Researcher: The target is invasion protein IalB from Tritonibacter scottomollicae.

Target sequence: MNILHKTLPSLALVMALAAPAAAQDVAASDTSNDGPDMTTSVYRDWTLRCQKAETGPAPLCEITQSLQQQENKQFIARLVVGTPQETDETHLLAQLPAGVWLQAAPKLRLEGGLDIDLTYTRCQQVCAATTSLSEAELDALRASTSPATLVFRIQAEQDLEFPISLQGFDQALAATH

Starting minibinder: EPYFRVEADGRVLESEEEFVEFLNEKVKELKKQGKSLKETFVEILSIAQKFNLQYLLAPVDFN

Folding the sequences together gives this model.
């Protein structure tokens, strides 16, 4: 029986790019089993998570929304928005189920018809897709009062659609600064 | 030697192919029950996650 704790890291905000070596060098508080300091704040349907940076004074923050089946906490999808340390750009990451149809890009559709297309980057037990967000896309997300729709394909012409609440998105994103 | 063994619904499945066939049978069963595509996919995903075999979802036929 294999235990899977090989969850895909969040959008580079969890510092997957550089974090392994740098995070292991920090002995926070000297207490055994201590990890890096982390804070969590909830803004309606969006969760802000901030971690101490390995370098520099500003914390590294991201906002997330997870879609889970309530009955058994089954993972369905997770969205992450943040600014990876290597860039000044805000990125959207989607963690989607394995078995998605890779030839059709997943998207986040806003009311009014704006589609934010993502690009699949890697699949193992979960498929990751990412894109940078333009300022216009961020403005639309912050201003929206209706749910967005997460769309991804599972067969040649069969899409699944899941509602994504934008309640609290603006407040959560503002708090990342 | 390679070893694959999954017990589901009182059946023993001894290969990845047998597990995919089992999932395909479940898809057909759920469709007969009138489940939507979304409901069917979520249920199949749940089964695969239970055995940590999500990588086997790619060959599953949801038609």
């Amino acid at each position: 029986m294999n235990i899977l704790h090989k969850t895909l890291p969040s959008l580079a905000l969890v510092m997957a790019l550089a974090a392994p070596a740098a995070a292991q060098d920090v002995a926070a508080s000297d207490t055994s089993n201590d990890g890096p300091d982390m804070t969590t704040s909830v803004y309606r349907d969006w969760t802000l998570r901030c971690q101490k940076a390995e370098t520099g004074p500003a914390p590294l923050c991201e906002i997330t929304q997870s879609l889970q089946q309530q009955e058994n906490k089954q993972f369905i999808a997770r969205l992450v928005v943040g600014t990876p340390q290597e860039t000044d750009e805000t990125h959207l990451l989607a963690q989607l189920p394995a078995g998605v149809w890779l030839q059709a890009a997943p998207k986040l559709r806003l009311e009014g018809g704006l589609d934010i297309d993502l690009t699949y980057t890697r699949c193992q037990q979960v498929c990751a897709a990412t894109t940078s967000l333009s300022e216009a896309e961020l403005d639309a997300l912050r201003a929206s009062t209706s749910p967005a729709t997460l769309v991804f394909r599972i067969q040649a012409e069969q899409d699944l659609e899941f509602p994504i609440s934008l309640q609290g998105f603006d407040q959560a994103l503002a708090a990342t600064h | 030697e390679p070893y694959f063994r999954v017990e589901a619904d009182g059946r023993v499945l001894e290969s990845e192919e047998e597990f995919v066939e089992f999932l395909n049978e479940k898809v057909k069963e759920l469709k007969k029950q009138g489940k939507s595509l979304k409901e069917t996919f979520v249920e199949i995903l749940s089964i695969a996650q239970k055995f940590n075999l999500q990588y086997l979802l790619a060959p599953v036929d949801f038609n």

Modeller: All structures and binding effects here are inferred by computation, not measured.

Researcher: The binder's loop residue Asn52 hydrogen-bonds to target Gln125 through its backbone and side chain. What does Asn52Ile do?

Modeller: It is predicted to be severely damaging. No reliable bound arrangement emerges, so new contacts cannot be described. Isoleucine, nonpolar and branched near the backbone, may not suit the loop's shape.

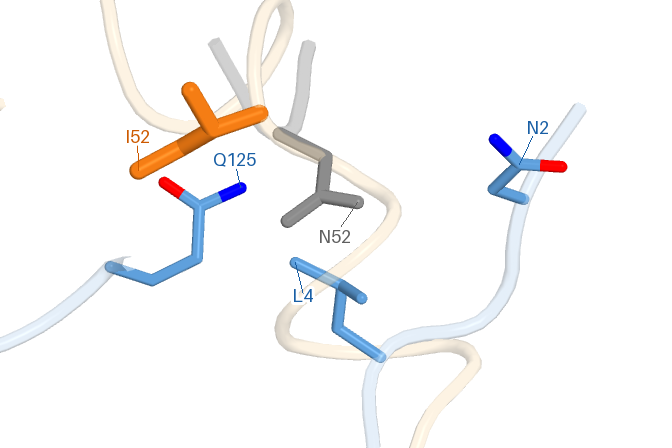
Asn52Ile overlaid on the parent's pose, with the old side chain gray, the new one orange, and target Asn2, Leu4 and Gln125 blue. The close-ups each come from a single predicted structure, whose polar contacts are dashed; the discussion ignores those that don't recur across predictions.

Researcher: And Val42Leu? That valine, in binder helix 2, rests against target Gln69, Ile76 and Phe162.

Modeller: This substitution is predicted to be advantageous, and the mutant becomes the parent. Leucine meets the same residues, and its extra reach probably fills the space better. Binder Asn63 loses its backbone hydrogen bond to target Gln155.

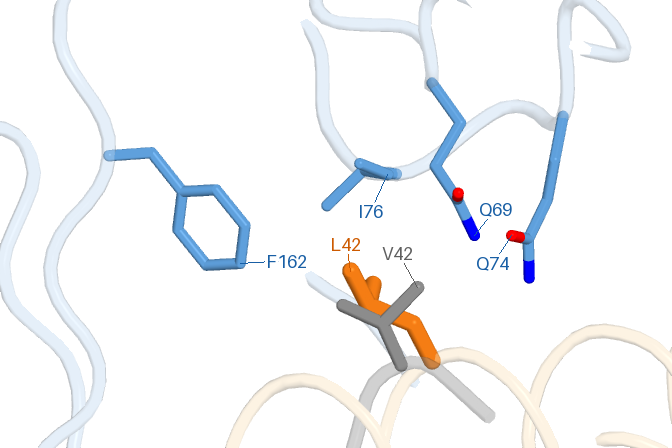
Val42Leu among target Gln69, Gln74, Ile76 and Phe162.

Researcher: What about Lys50Asn/Gln54Leu/Pro59Tyr? Gln54, in helix 3, lies against target Gln125 and hydrogen-bonds to it through backbone and side chain. Lys50 in helix 2 and Pro59 in helix 3 make no lasting contact.

Modeller: Together they are predicted to be advantageous, and all are carried forward. Asn50 hydrogen-bonds to target Gln74, Leu54 keeps the packing and backbone bond with Gln125, and Tyr59 finds no stable partner. The binder shifts, bringing its Phe4, Leu37 and Phe41 against target Ile3, Gln155 and Phe152, respectively. It gives up Asn52's side-chain bond to Gln125 and the contacts of Val60 and Phe62 with Gln155. No single substitution can take the credit.

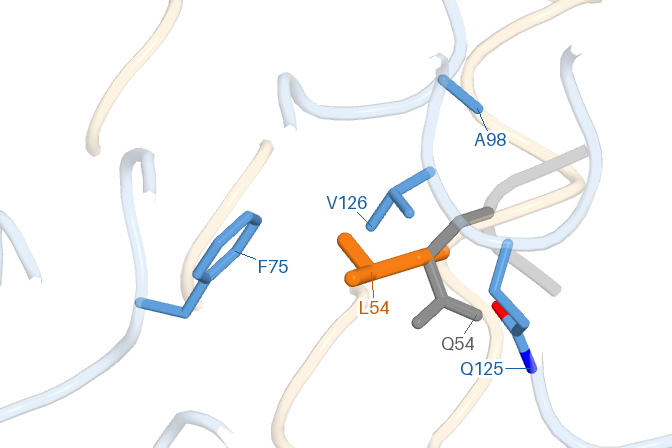
Gln54Leu with target Phe75, Ala98, Gln125 and Val126.

Researcher: Binder Tyr55, in helix 3, leans on target Gln125 and bonds to it through the backbone. How does Tyr55Glu fare?

Modeller: It is predicted to be tolerated, with no real change, so the parent stays. Glutamate still touches Gln125, but the backbone bond goes, as do binder Leu54's contacts there and binder Phe4's with target Ile3. The contacts don't explain why this costs so little.

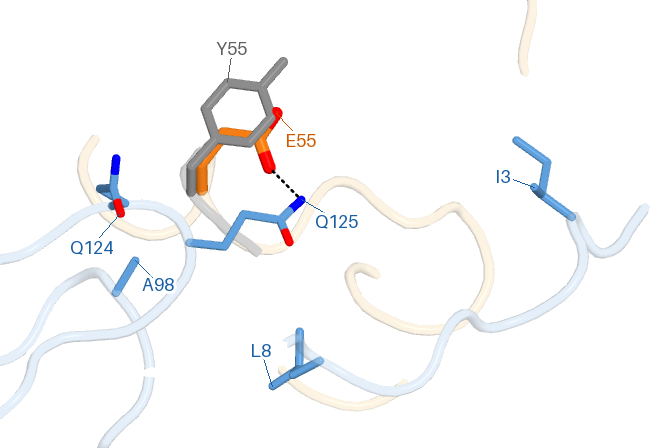
Tyr55Glu with target Ile3, Leu8, Ala98, Gln124 and Gln125.

Researcher: What happens with Phe62Tyr, in the binder's terminal loop, where the ring sits against target Ile154?

Modeller: The added hydroxyl is predicted to be advantageous, making this the new parent. Tyrosine keeps Ile154 and also reaches target Gln155, while binder Phe4 leaves target Ile3. A ring with a polar tip plausibly suits a hydrophobic side chain next to an amide.

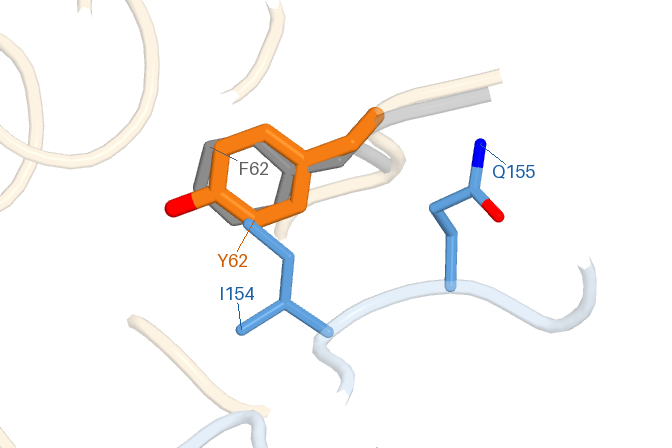
Phe62Tyr beside target Ile154 and Gln155.

Researcher: Consider Leu42Val/Asn52Gly/Leu54Gln. In this parent, Leu42 nestles among target Gln69, Ile76 and Phe162, with a backbone bond to Gln69. The backbones of Asn52 and Leu54 bond to target Gln125, which Leu54 also lies against.

Modeller: That combination is predicted to be strongly damaging. Val42 retains only packing with Gln69, Gly52 has no lasting contact, and Gln54 just grazes target Ala98. Binder Tyr55 loses its bond to Gln125, and binder Tyr62 leaves target Gln155. Weaker packing and a more flexible loop could both contribute, but their effects cannot be separated.

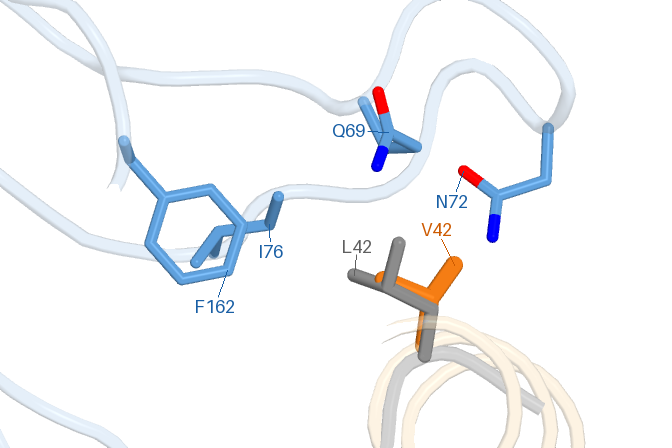
Leu42Val with target Gln69, Asn72, Ile76 and Phe162.

Researcher: And Lys38Trp/Leu57Ile/Tyr62Trp? Lys38, in helix 2, bonds to the backbone of target Glu161 and lies along Phe162. Leu57, in helix 3, touches target Ala98, and Tyr62 meets target Ile154 and Gln155.

Modeller: These are predicted to be very damaging together, leaving no trustworthy model of the complex. Tryptophan lacks lysine's flexible reach toward a backbone carbonyl, and the larger rings may crowd the site, but any of the substitutions could be responsible.

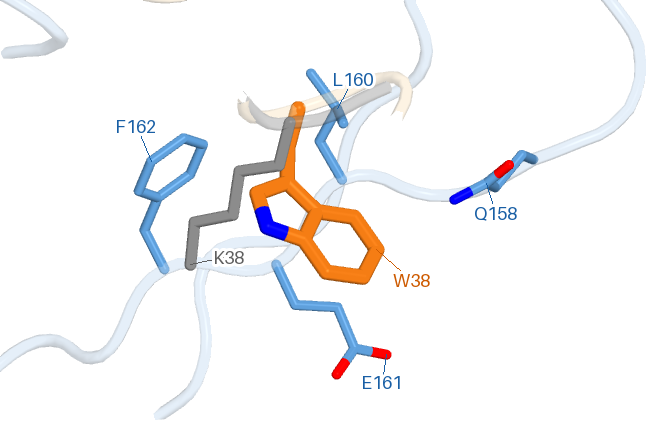
Lys38Trp overlaid on the parent's pose, with target Gln158, Leu160, Glu161 and Phe162.

Researcher: What does Leu54Tyr do, given leucine's packing and backbone bond with target Gln125?

Modeller: Tyrosine here is predicted to be damaging. It still touches Gln125, but the backbone bonds from binder residues 52, 54 and 55 disappear, along with binder Ser46's bond to target Gln74. The larger ring may hold this stretch of backbone away from its partner.

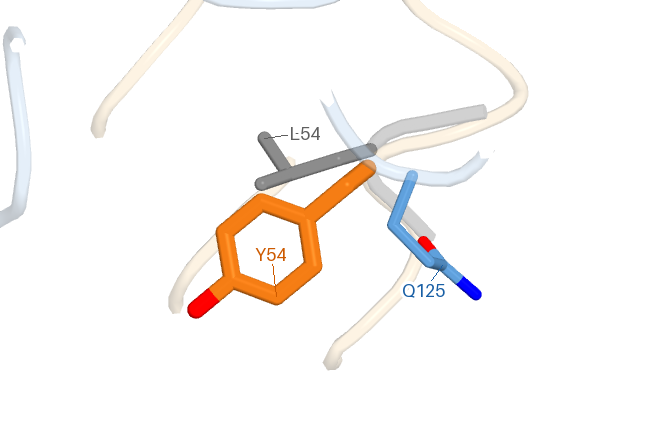
Leu54Tyr beside target Gln125.

Researcher: How about Leu42Phe, where leucine sits among target Gln69, Ile76 and Phe162?

Modeller: This mutant's change is predicted to be severely damaging. Phenylalanine keeps Ile76 and Phe162, adds target Pro97, and moves its packing and backbone bond from Gln69 to target Gln74. The binder shifts toward target Ala98 and Gly99; its Phe41 loses target Phe152 and Phe162, and its Leu37 loses target Gln155. The ring seems too bulky to fit without displacing its neighbours.

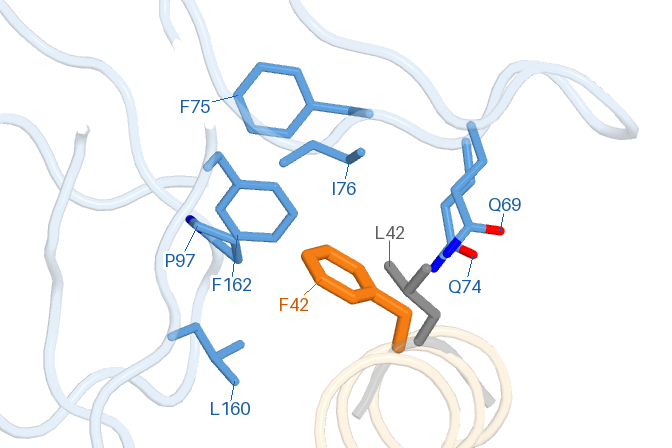
Leu42Phe, with the parent overlaid on the new pose, near target Gln69, Gln74, Ile76, Pro97 and Phe162.

Researcher: A turn along helix 2, Leu45 contacts target Ile76 and Pro97. What of Leu45Phe?

Modeller: It is predicted to be highly damaging. The ring keeps those partners and adds target Phe75, but binder Gln49 no longer lies against Phe75. Binder Phe41 also leaves target Phe152, and binder Asn52 loses its backbone bond to target Gln125. The added bulk apparently gains its contact at the expense of others.

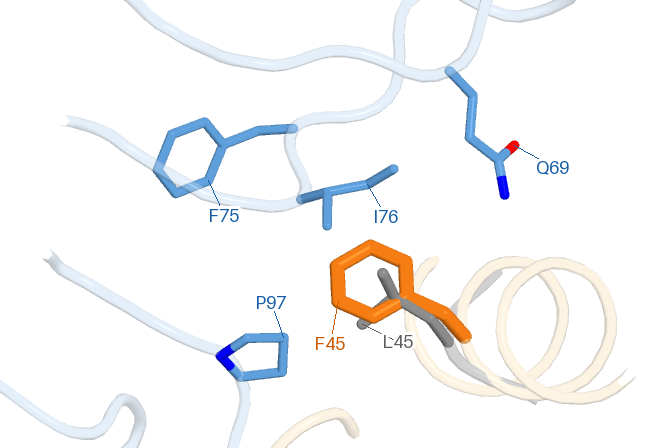
Leu45Phe with target Gln69, Phe75, Ile76 and Pro97.

Researcher: Binder Ala58, in helix 3, only brushes target Ala98 and Gly99. Does Ala58Met matter?

Modeller: Methionine is predicted to be tolerated, leaving things essentially level, and is not kept. It merely skims Gly99, suggesting that this position lies at the rim, where extra length finds little to hold.

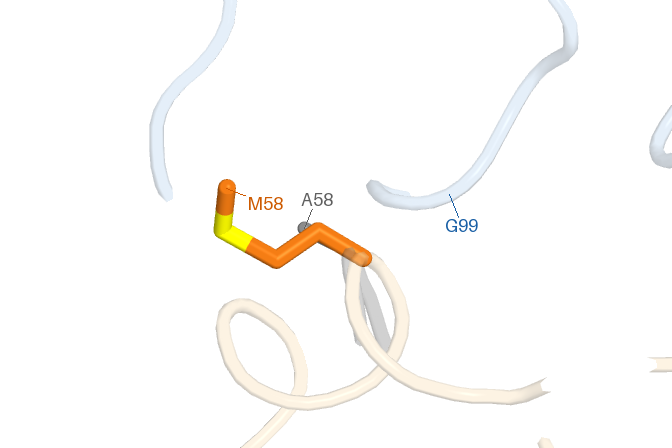
Ala58Met near target Gly99.

Researcher: What if Leu42Glu puts a charge where leucine meets target Gln69, Ile76 and Phe162?

Modeller: That is predicted to be damaging. The backbone bond to Gln69 survives, but the side-chain packing is gone. A carboxylate favors water and is probably a poor match for the hydrophobic surface of Ile76 and Phe162.

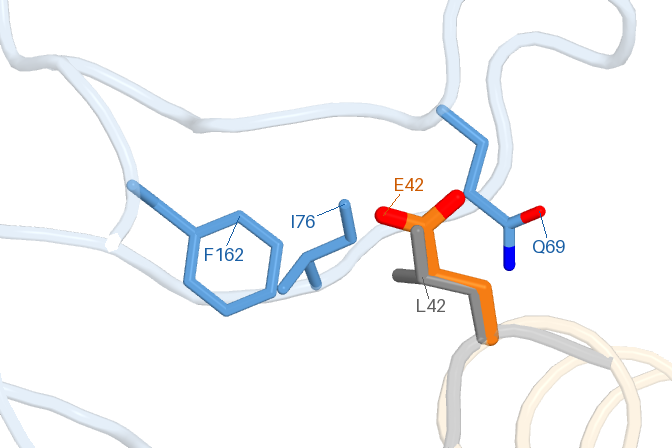
Leu42Glu, with the parent overlaid on the new pose, near target Gln69, Ile76 and Phe162.

Researcher: Binder Gln49, in helix 2, lies across target Gln74 and Phe75 and bonds to Phe75's backbone. How does Gln49Asn compare?

Modeller: Shortening the side chain is predicted to be damaging. Asparagine keeps the hydrogen bond and the Gln74 contact but loses the packing with Phe75. Binder Asn52 and Leu54 also let go of target Gln125. Making the same bond with a shorter arm may pull the adjoining loop out of place.

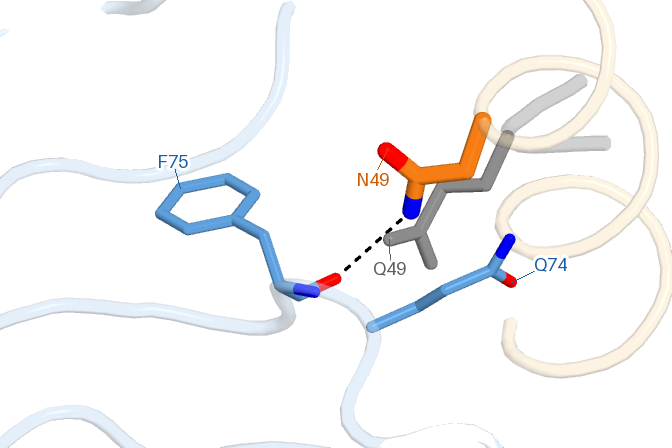
Gln49Asn beside target Gln74 and Phe75.

Researcher: What about Leu42Val/Leu54Glu/Tyr62Phe? On the target, Leu42 touches Gln69, Ile76 and Phe162, Leu54 holds Gln125, and Tyr62 meets Ile154 and Gln155.

Modeller: The set is predicted to be heavily damaging. In a shifted pose, Val42 loses Ile76 and the bond to Gln69, Glu54 trades Gln125 for packing with target Ala98 and a bond to its backbone, and Phe62 keeps only Ile154. Binder Phe41, Leu45 and Gln49 shed contacts too. Undoing the earlier gains at 42 and 62 probably contributes, so glutamate's share is unknown.

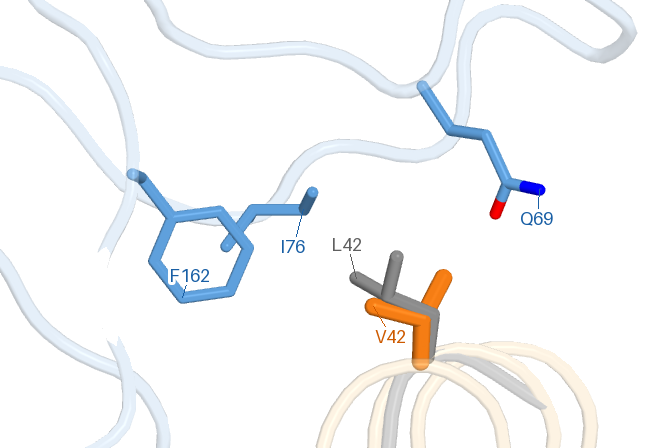
Leu42Val, with the parent overlaid on the new pose, near target Gln69, Ile76 and Phe162.

Researcher: Binder Leu53, in helix 3, makes only glancing contact with target Gln125. What follows from Leu53Phe?

Modeller: The swap is predicted to be damaging. Phenylalanine has no stable target partner, and its neighbours Asn52 and Leu54 lose their hold on Gln125. The effect looks indirect, perhaps through a change in how the start of helix 3 sits.

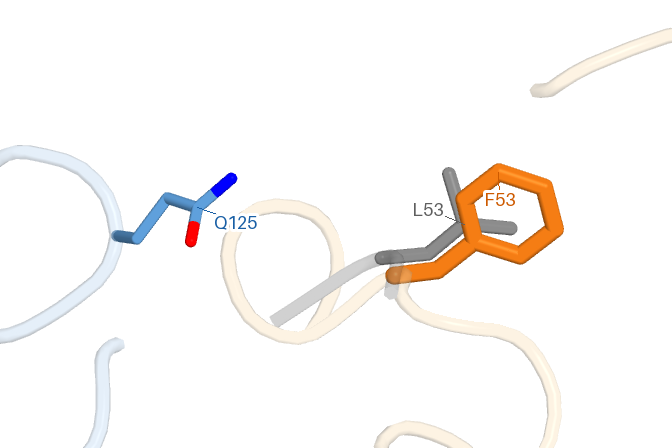
Leu53Phe near target Gln125.

Researcher: And Phe41Met? That ring, in helix 2, contacts target Pro97, Phe152, Ile154, Leu160 and Phe162.

Modeller: Losing the ring is predicted to be severely damaging. Methionine keeps Ile154, Leu160 and Phe162 but misses Pro97 and Phe152. Binder Asn52 loses its bond to target Gln125, and binder Tyr62 leaves target Gln155. A slim, flexible chain probably cannot cover this broad hydrophobic patch as a flat ring does.

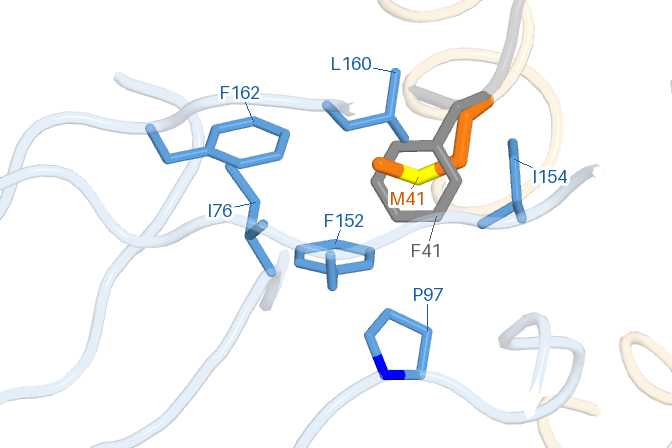
Phe41Met among target Ile76, Pro97, Phe152, Ile154, Leu160 and Phe162.

Researcher: Which design is best overall?

Modeller: The one carrying Val42Leu/Lys50Asn/Gln54Leu/Pro59Tyr/Phe62Tyr. Relative to the start, this set is predicted to be strongly advantageous, and its interface is modelled with confidence.

Final sequence: EPYFRVEADGRVLESEEEFVEFLNEKVKELKKQGKSLKETFLEILSIAQNFNLLYLLAYVDYN

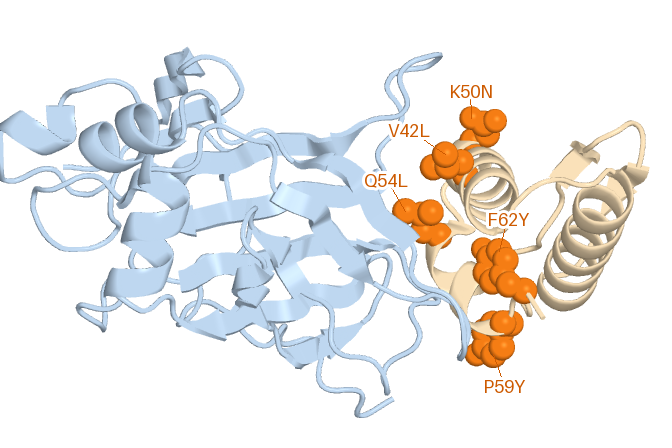
The whole final complex, with the target pale blue, the binder pale orange and the side chains changed from the start as orange spheres.

Researcher: So what does this target want from a binder?

Modeller: The predictions favor a closely fitted hydrophobic face on helix 2. Binder position 41 suits an aromatic ring spanning target Pro97, Phe152, Ile154, Leu160 and Phe162, with binder Leu37 alongside. Positions 42 and 45 suit leucine, against target Ile76.

Around that core, they favor glutamine's length at 49, reaching target Phe75, and tyrosine at 62, beside target Ile154 and Gln155. Binder Lys38, Ser46 and Asn50 add hydrogen bonds, though their individual worth is unresolved. The binder's backbone from 52 to 55 engages target Gln125, with asparagine at 52 and leucines at 53 and 54 in the best design. Loss of Asn52's backbone bond repeatedly accompanies poorer predictions, whereas 55 accepts glutamate and 58 accepts methionine.

The predictions argue against phenylalanine at 42, 45 or 53, tyrosine at 54, valine or a negative charge at 42, isoleucine at 52, a shorter amide at 49, and methionine in place of the ring at 41.